Shaping a nanobody against a DUF3244 protein

An isoleucine sits between an arginine and an aspartate on one strand of our target, a greasy side chain flanked by opposite charges. The target is a DUF3244 domain-containing protein from Bacteroidota, and the binder is a 126-residue nanobody.

Target sequence: MKPFIRISALLLVMVLTAPAHSQNSVQVIRARQANQFAFKAPREMVKAQVEVLAENGNRIDSQQLMKRKMVIDFTALPKGNYTIVVKKDGKAESFAYKRN

Starting binder: EVQLVESGGGLVQPGGSLRLSCAASGFTNYHRFFYWVRQAPGKGLEWVATIYHEHTMVYYVDSVKGRFTISRDNAKKSLYLQMNSLRAEDTAVYYCARMMNWFDVASNDYMMKHYRGQGTLVTVSS

Predicted complex (target, then binder):
Amino acid sequence: MKPFIRISALLLVMVLTAPAHSQNSVQVIRARQANQFAFKAPREMVKAQVEVLAENGNRIDSQQLMKRKMVIDFTALPKGNYTIVVKKDGKAESFAYKRN
Amino acid sequence: EVQLVESGGGLVQPGGSLRLSCAASGFTNYHRFFYWVRQAPGKGLEWVATIYHEHTMVYYVDSVKGRFTISRDNAKKSLYLQMNSLRAEDTAVYYCARMMNWFDVASNDYMMKHYRGQGTLVTVSS
């Protein structure tokens, strides 16, 4: 009889319940369609500014994050490299996106 | 709902000028970015110019800087592209565009998606 399994399960639960740094950062997720960029942000990042920058660094769009998840459709934009910046309260995360 | 209707295209000689217009309806302050994009024959879509609602942060592609001016008239709900010193390379269909951030029922997500009009043809030829 092995009560030892309970101790091992508690250790696994503590590891699984430890705050992962990915829960405090924006996560890139699989887009449903070509030419889309999708991400899910932590709850505290709702109402962040989401900026889209052209390759030369010019800001070409800026929208507010209304929910944790957003899809950006690049279909109507020129081909090239873009930067997506999600920023709020002095924190910012940047992602590269290539529109083919 | 937002509608964008481009006009003012036509045939012009190299070195000439044209003014493109974009009539917007349903426009609101929370959607402040407008663009001009163009598609030359046999080429892909190219960004031309961007304007922000407060008339700050105006950007141009390098090939049009100093020749093209984007502007806005809020009273007329209109966007303009003044094109001077036109070149053969400027021949394209020009589209007025804006970003929309709306809830997409099919995906159950908010989506940043561009909306554009039908375009107006500019031909620069001798």

All structures and binding effects here are computed, not measured. Numbering runs sequentially along each chain, without an antibody scheme. Each variant is compared with the parent, the best design so far.

At the outset, the binder's Phe33 and Trp47 meet that isoleucine, Ile60, while its CDR3 loop pairs backbone to backbone with target Val71 and Asp73.

1. Q: Where does Y35M stand relative to the parent in predicted binding? A: Behind it. Tyr35 in CDR1 only grazes target Ile60, yet with flexible methionine there, the binder cannot be placed reliably. So faint a contact does not explain the loss.

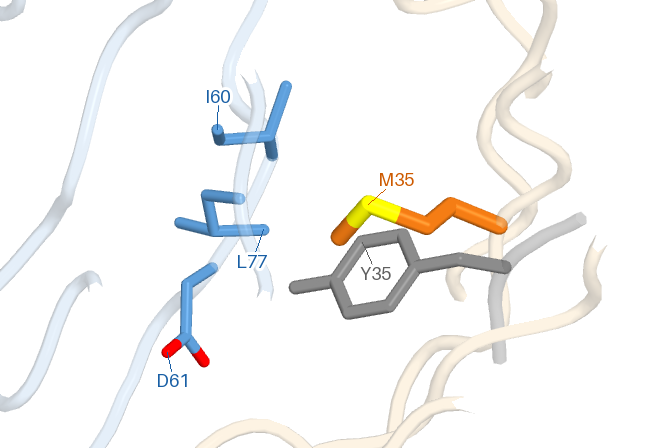
Y35M near target Ile60, Asp61 and Leu77, with the old side chain gray, the new one orange and target residues blue. Only one of the repeated predictions is pictured each time, with dashes for its possible hydrogen bonds; only those that persist from model to model count as bonds in the text.

2. Q: Is the computed effect of Y110D on affinity positive, negative or null? A: Negative. Tyr110 in CDR3 rests against target Met66 and Lys67 and shares a backbone hydrogen bond with Val71. Aspartate holds no steady contact, and the binder sits differently, perhaps for want of the ring's packing.

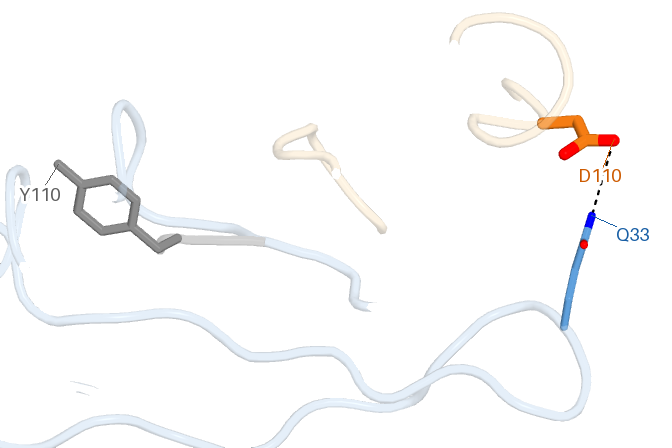
Y110D near target Gln33, with the old binder laid onto the new pose.

3. Q: What affinity change is expected for F33W/S107D/M112Y? A: A large decrease. In the parent, CDR1's Phe33 covers target Arg59 through Ser62. In CDR3, Ser107 brushes target Arg32, and Met112 nestles among target residues including Val52, Met70 and Ile72. No dependable complex emerges; the larger rings may crowd the interface, but no substitution is isolated.

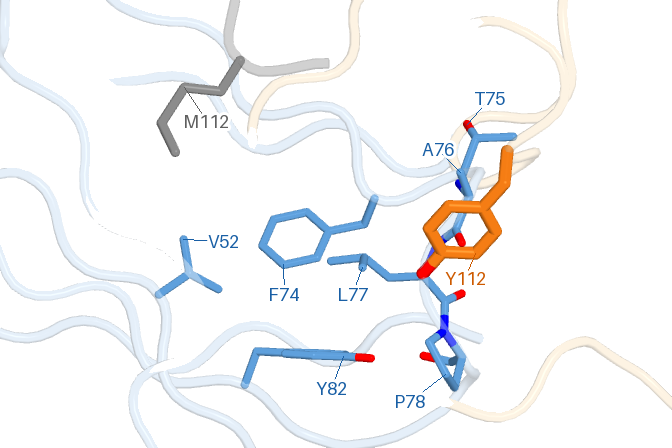
M112Y laid onto the parent's pose, near target Val52, Phe74, Leu77 and Tyr82.

4. Q: What happens to modelled affinity when M57W is introduced? A: It falls. Met57 in CDR2 just reaches target Arg59, and with tryptophan the binding arrangement becomes uncertain. An indole can stack on arginine, but nothing shows that here, and the cause remains unclear.

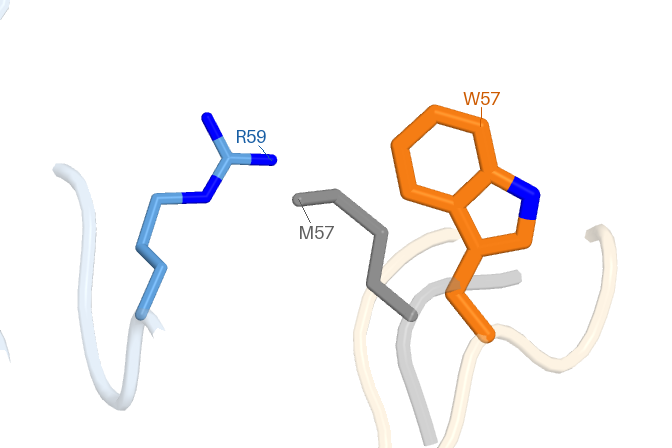
M57W laid onto the parent's pose, beside target Arg59.

5. Q: Is D109T expected to increase affinity? A: Yes, and this variant becomes the parent. Asp109 in CDR3 touches target Lys69 and Val71, forming a salt bridge with the lysine. Threonine gives up the bridge but adds target Met70, while binder Tyr110 gains a backbone hydrogen bond with Lys69. Threonine favors extended backbones, so better strand pairing plausibly outweighs the lost charge.

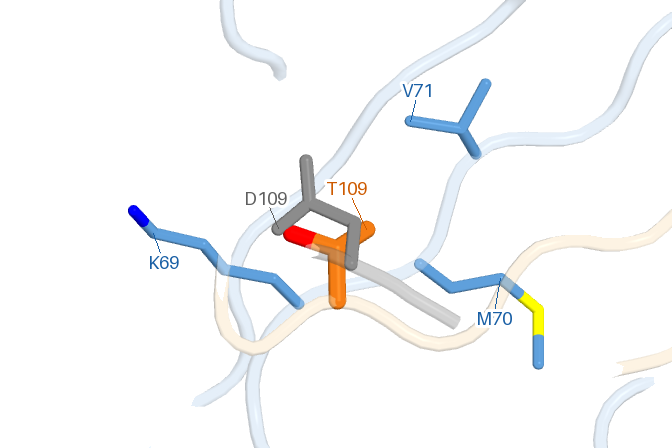
D109T beside target Lys69, Met70 and Val71.

6. Q: Where do the predictions place Y52E/M111D/K113F against the parent? A: Far behind. Tyr52 in CDR2 has no steady partner, whereas CDR3's Met111 and Lys113 lie on target Val71 and Asp73, respectively. The variant finds no convincing placement. Putting charge against valine and removing a positive charge beside aspartate could both contribute.

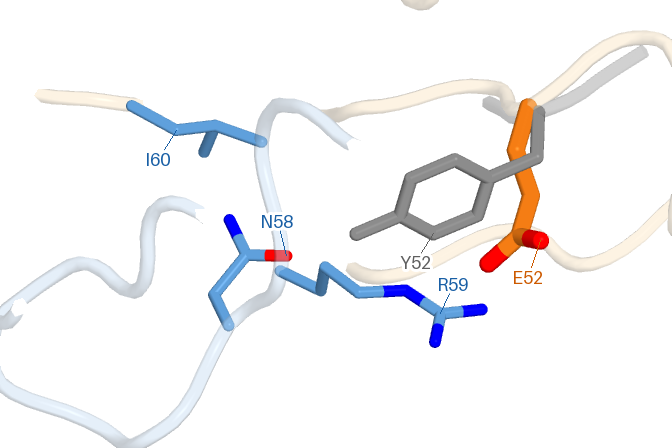
Y52E laid onto the parent's pose, near target Asn58, Arg59 and Ile60.

7. Q: Is the predicted effect of Y52E/F103P/Y110D positive, negative or null? A: Negative. Binder position 52 stays out of steady contact, and proline loses the hold that CDR3's Phe103 has on target Lys67. Asp110 keeps the strand pairing and adds hydrogen bonds to the backbone of target Met66 and Lys67, but binder Trp47 loses target Leu77 and Tyr82. The extra bonds apparently do not repay the lost packing.

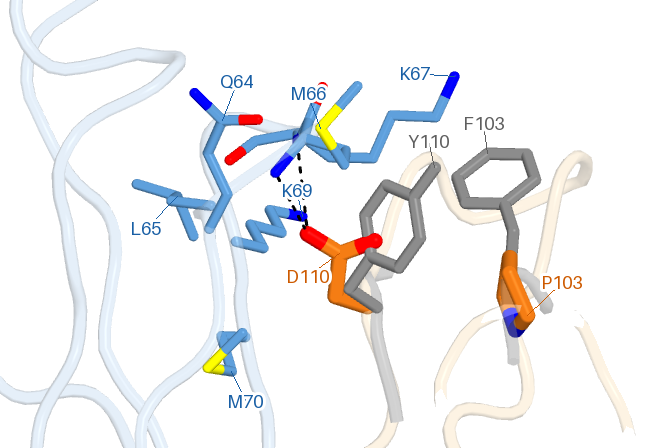
Y110D/F103P near target Met66, Lys67, Lys69 and Met70.

8. Q: What change in affinity should we expect from M99D/T109L/Y110N? A: A large decrease. In the parent's CDR3, Met99 touches target Asp61, while Thr109 and Tyr110 line target Lys69 through Val71. The new complex is too uncertain to read, though repulsion between binder Asp99 and target Asp61 is one possibility.

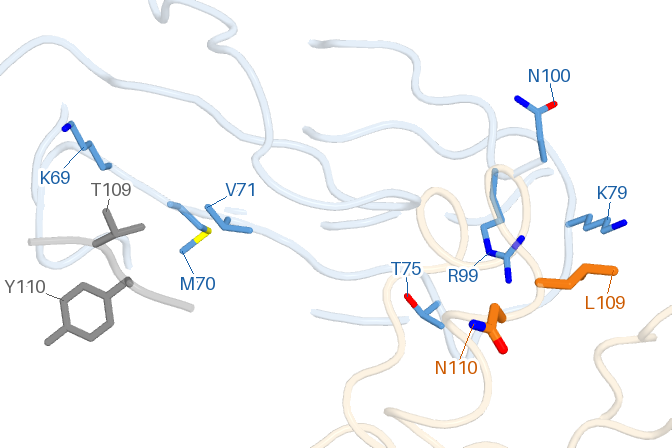
Y110N/T109L laid onto the parent's pose, with target residues including Lys69, Met70 and Val71.

9. Q: What happens to computed affinity with F33D/Y52E? A: It falls sharply. Binder Phe33 covers target Ile60, Asp61 and Ser62, while binder Tyr52 has no lasting contact. No trustworthy fit remains, plausibly because an acid replaces the ring beside a hydrocarbon and another acid.

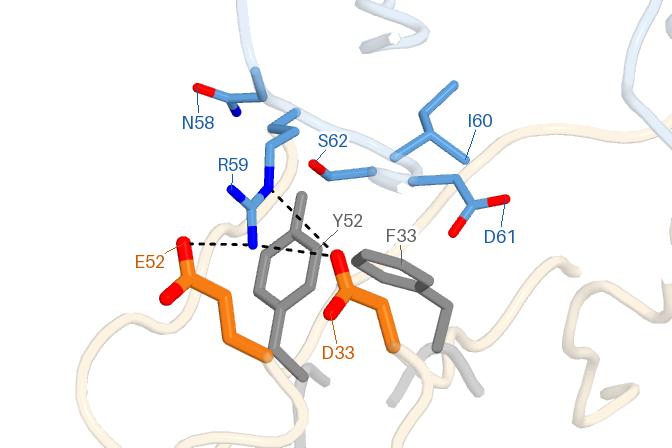
F33D/Y52E near target Asn58 through Ser62.

10. Q: Is T50L/S107Q/Y115Q expected to raise affinity? A: No, a decrease is expected. All three original side chains merely skim the target. Leu50 in CDR2 now presses on target Ile60; in CDR3, Gln107 reaches target Arg32 and Gln115 has no steady partner. Elsewhere, binder Trp47 loses target Tyr82, and binder Tyr110 loses its backbone bond to target Lys69, which may outweigh the gains.

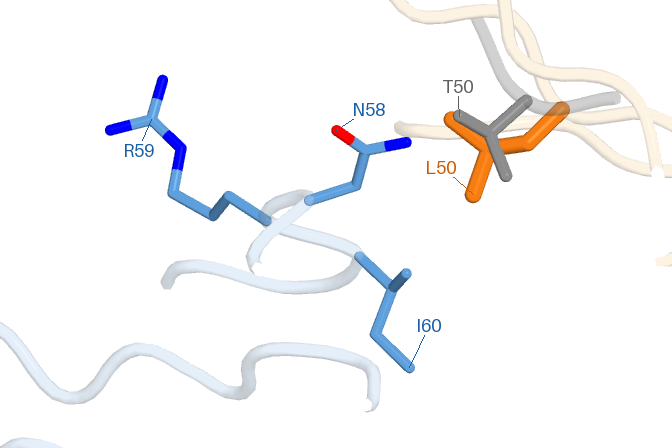
T50L beside target Asn58, Arg59 and Ile60.

11. Q: How does F33I/M112Y compare with the parent in modelled binding? A: It is far behind. Binder Ile33 retains target Ile60 and Asp61 but loses Ser62. Binder Tyr112 keeps the strand pairing and bonds to the backbone of target Asp61, but loses Met70. A rigid ring may fit less well than pliable methionine, although either substitution could be responsible.

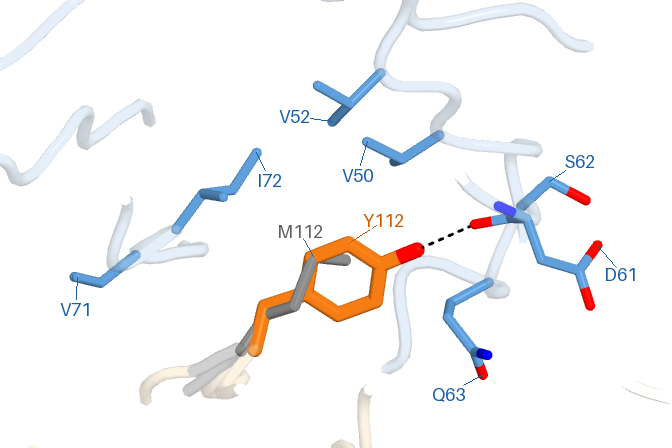
M112Y among target Val52, Asp61, Gln63 and Ile72.

12. Q: Is the predicted effect of Y110V/M112R positive, negative or null? A: Strongly negative. Both parent residues pair with the target strand and touch its Met70. The variant has no reliable placement; placing arginine's charge near target Ile72 may be costly, as may losing the tyrosine ring.

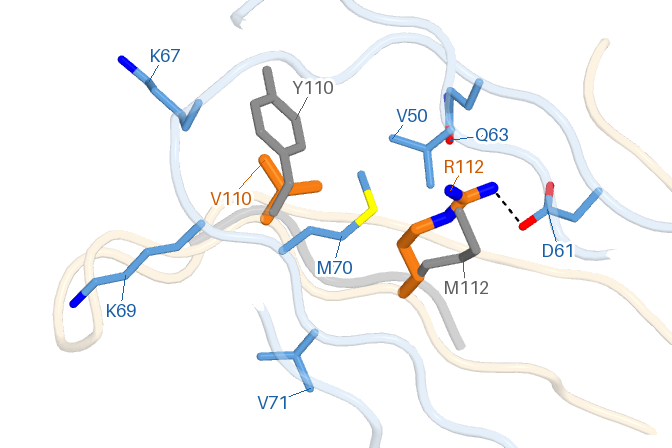
M112R/Y110V near target Asp61, Gln63, Met70 and Val71.

13. Q: What is the expected affinity change for F33K? A: A large decrease. Binder Lys33 forms a salt bridge with target Asp61 but surrenders phenylalanine's contacts with Ile60 and Ser62. Framework Val37 and Trp47 also lose target Pro78 and Tyr82, respectively. This single substitution suggests that covering the isoleucine matters more than matching the neighboring charge.

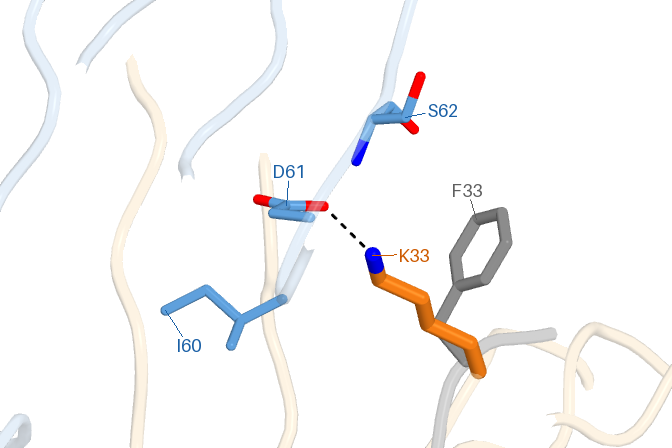
F33K near target Ile60, Asp61 and Ser62, with the old binder laid onto the new pose.

14. Q: What happens to predicted affinity with Y59H? A: It holds about steady, and the parent stays. Tyrosine and histidine at this CDR2 position both lean on target Asn58, so either ring seems sufficient.

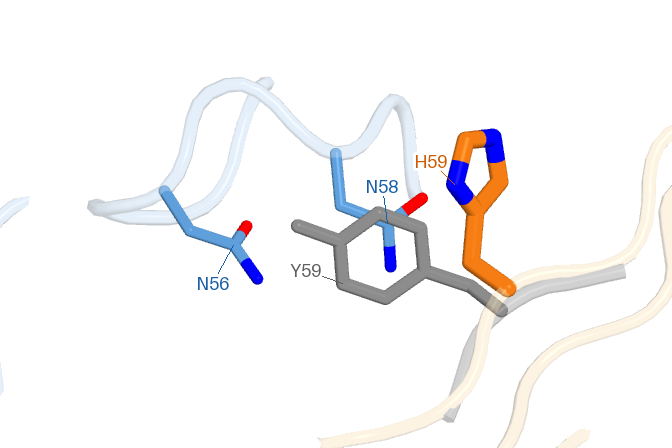
Y59H beside target Asn56 and Asn58.

15. Q: Is Y35L/Y52L expected to increase affinity? A: Yes, and both substitutions carry forward. Neither tyrosine steadily touches the target in the parent. Binder Leu35 now meets target Ile60, framework Leu45 gains target Leu77, and binder Leu52 remains unengaged. Better hydrophobic packing is a reasonable inference, though the credit cannot be divided.

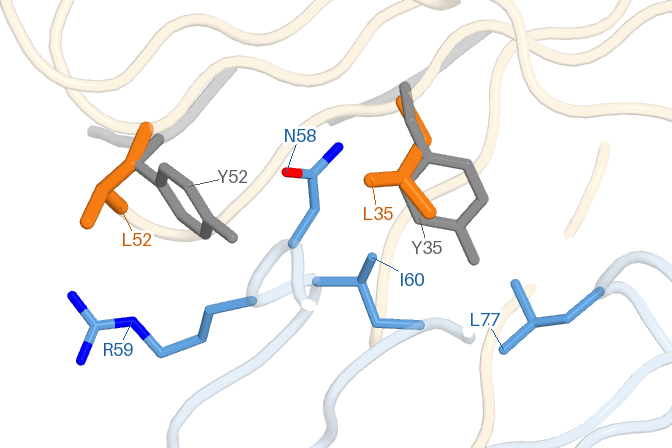
Y35L/Y52L near target Asn58, Arg59, Ile60 and Leu77.

16. Q: Where does L35Y/M112N stand against the parent in computed binding? A: Far behind. Restoring binder Tyr35 reduces the contact with target Ile60 to a graze. Binder Asn112 preserves the backbone bonds but loses methionine's packing against target Asp61 and Ile72. Strand pairing alone seems unable to compensate for looser packing at both positions.

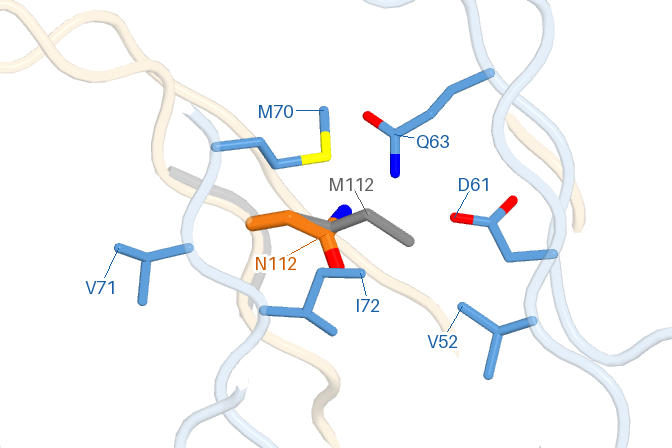
M112N among target Val52, Asp61, Gln63 and Ile72.

17. Q: Is the modelled effect of R32H/Y59L positive, negative or null? A: Strongly negative. The binder's own Arg32, in CDR1, forms a salt bridge with target Asp61 and bonds to the backbone of Ser62; histidine only brushes target Gln63. Binder Leu59 keeps target Asn58 and adds Arg59. The lost polar bonds or the lost tyrosine ring could matter, but neither is tested alone.

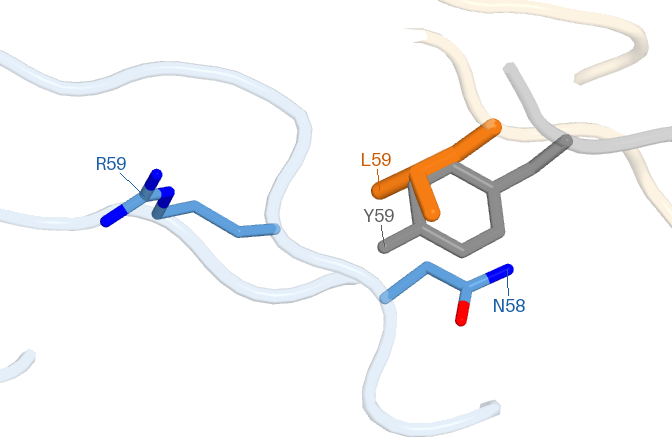
Y59L beside target Asn58 and Arg59.

18. Q: What affinity change is expected for R32N/F33Y/L35F? A: An increase, and all three carry forward. Binder Asn32 abandons arginine's bonds, so these are evidently dispensable in this setting. Binder Tyr33 still covers target Arg59 through Asp61, and binder Phe35 extends from target Ile60 to Leu77. Binder Thr50 and His114 gain hydrogen bonds to target Asn58 and the Asp73 backbone, respectively. Broader packing and these bonds may together explain the gain.

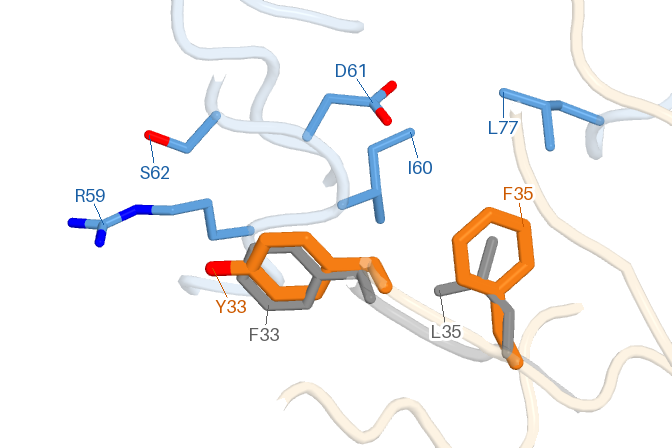
F33Y/L35F near target Arg59 through Ser62 and Leu77.

The best design overall carries R32N/F33Y/Y35F/Y52L/D109T. It is predicted to bind far better than the start, with a confidently modelled interface.

Final binder: EVQLVESGGGLVQPGGSLRLSCAASGFTNYHNYFFWVRQAPGKGLEWVATILHEHTMVYYVDSVKGRFTISRDNAKKSLYLQMNSLRAEDTAVYYCARMMNWFDVASNTYMMKHYRGQGTLVTVSS

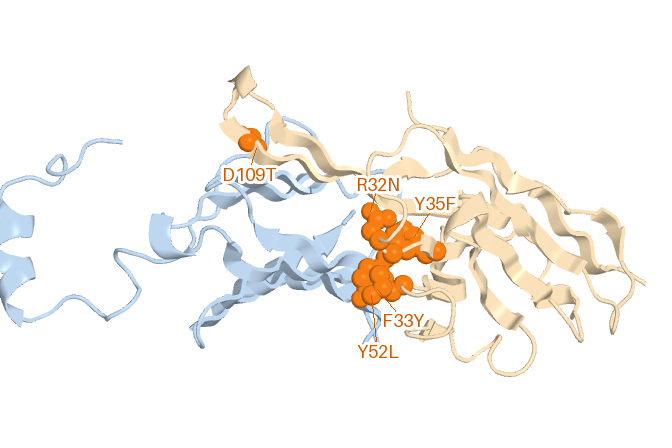
The final complex, with the target pale blue, the binder pale orange and side chains that differ from the start as orange spheres.

What, then, does this target want? The predictions favor a CDR3 that pairs with target Lys69, Val71 and Asp73 through the backbone of binder positions 110, 112 and 114. Along that stretch they prefer threonine to aspartate at 109 and tyrosine to aspartate at 110. They also appear to favor flexible, nonpolar methionine at 112, although its replacements always come with other substitutions.

They further favor hydrophobic cover over target Ile60, Leu77 and Pro78. The binder supplies an aromatic ring at 33, leucine or phenylalanine at 35, and framework Val37, Leu45 and Trp47. Binder position 59 accepts tyrosine or histidine.

The predictions argue against charge at binder position 33, and every variant introducing an acid fares worse, though most carry several substitutions. Here, a new salt bridge or hydrogen bond is generally predicted to be a poor trade for established packing.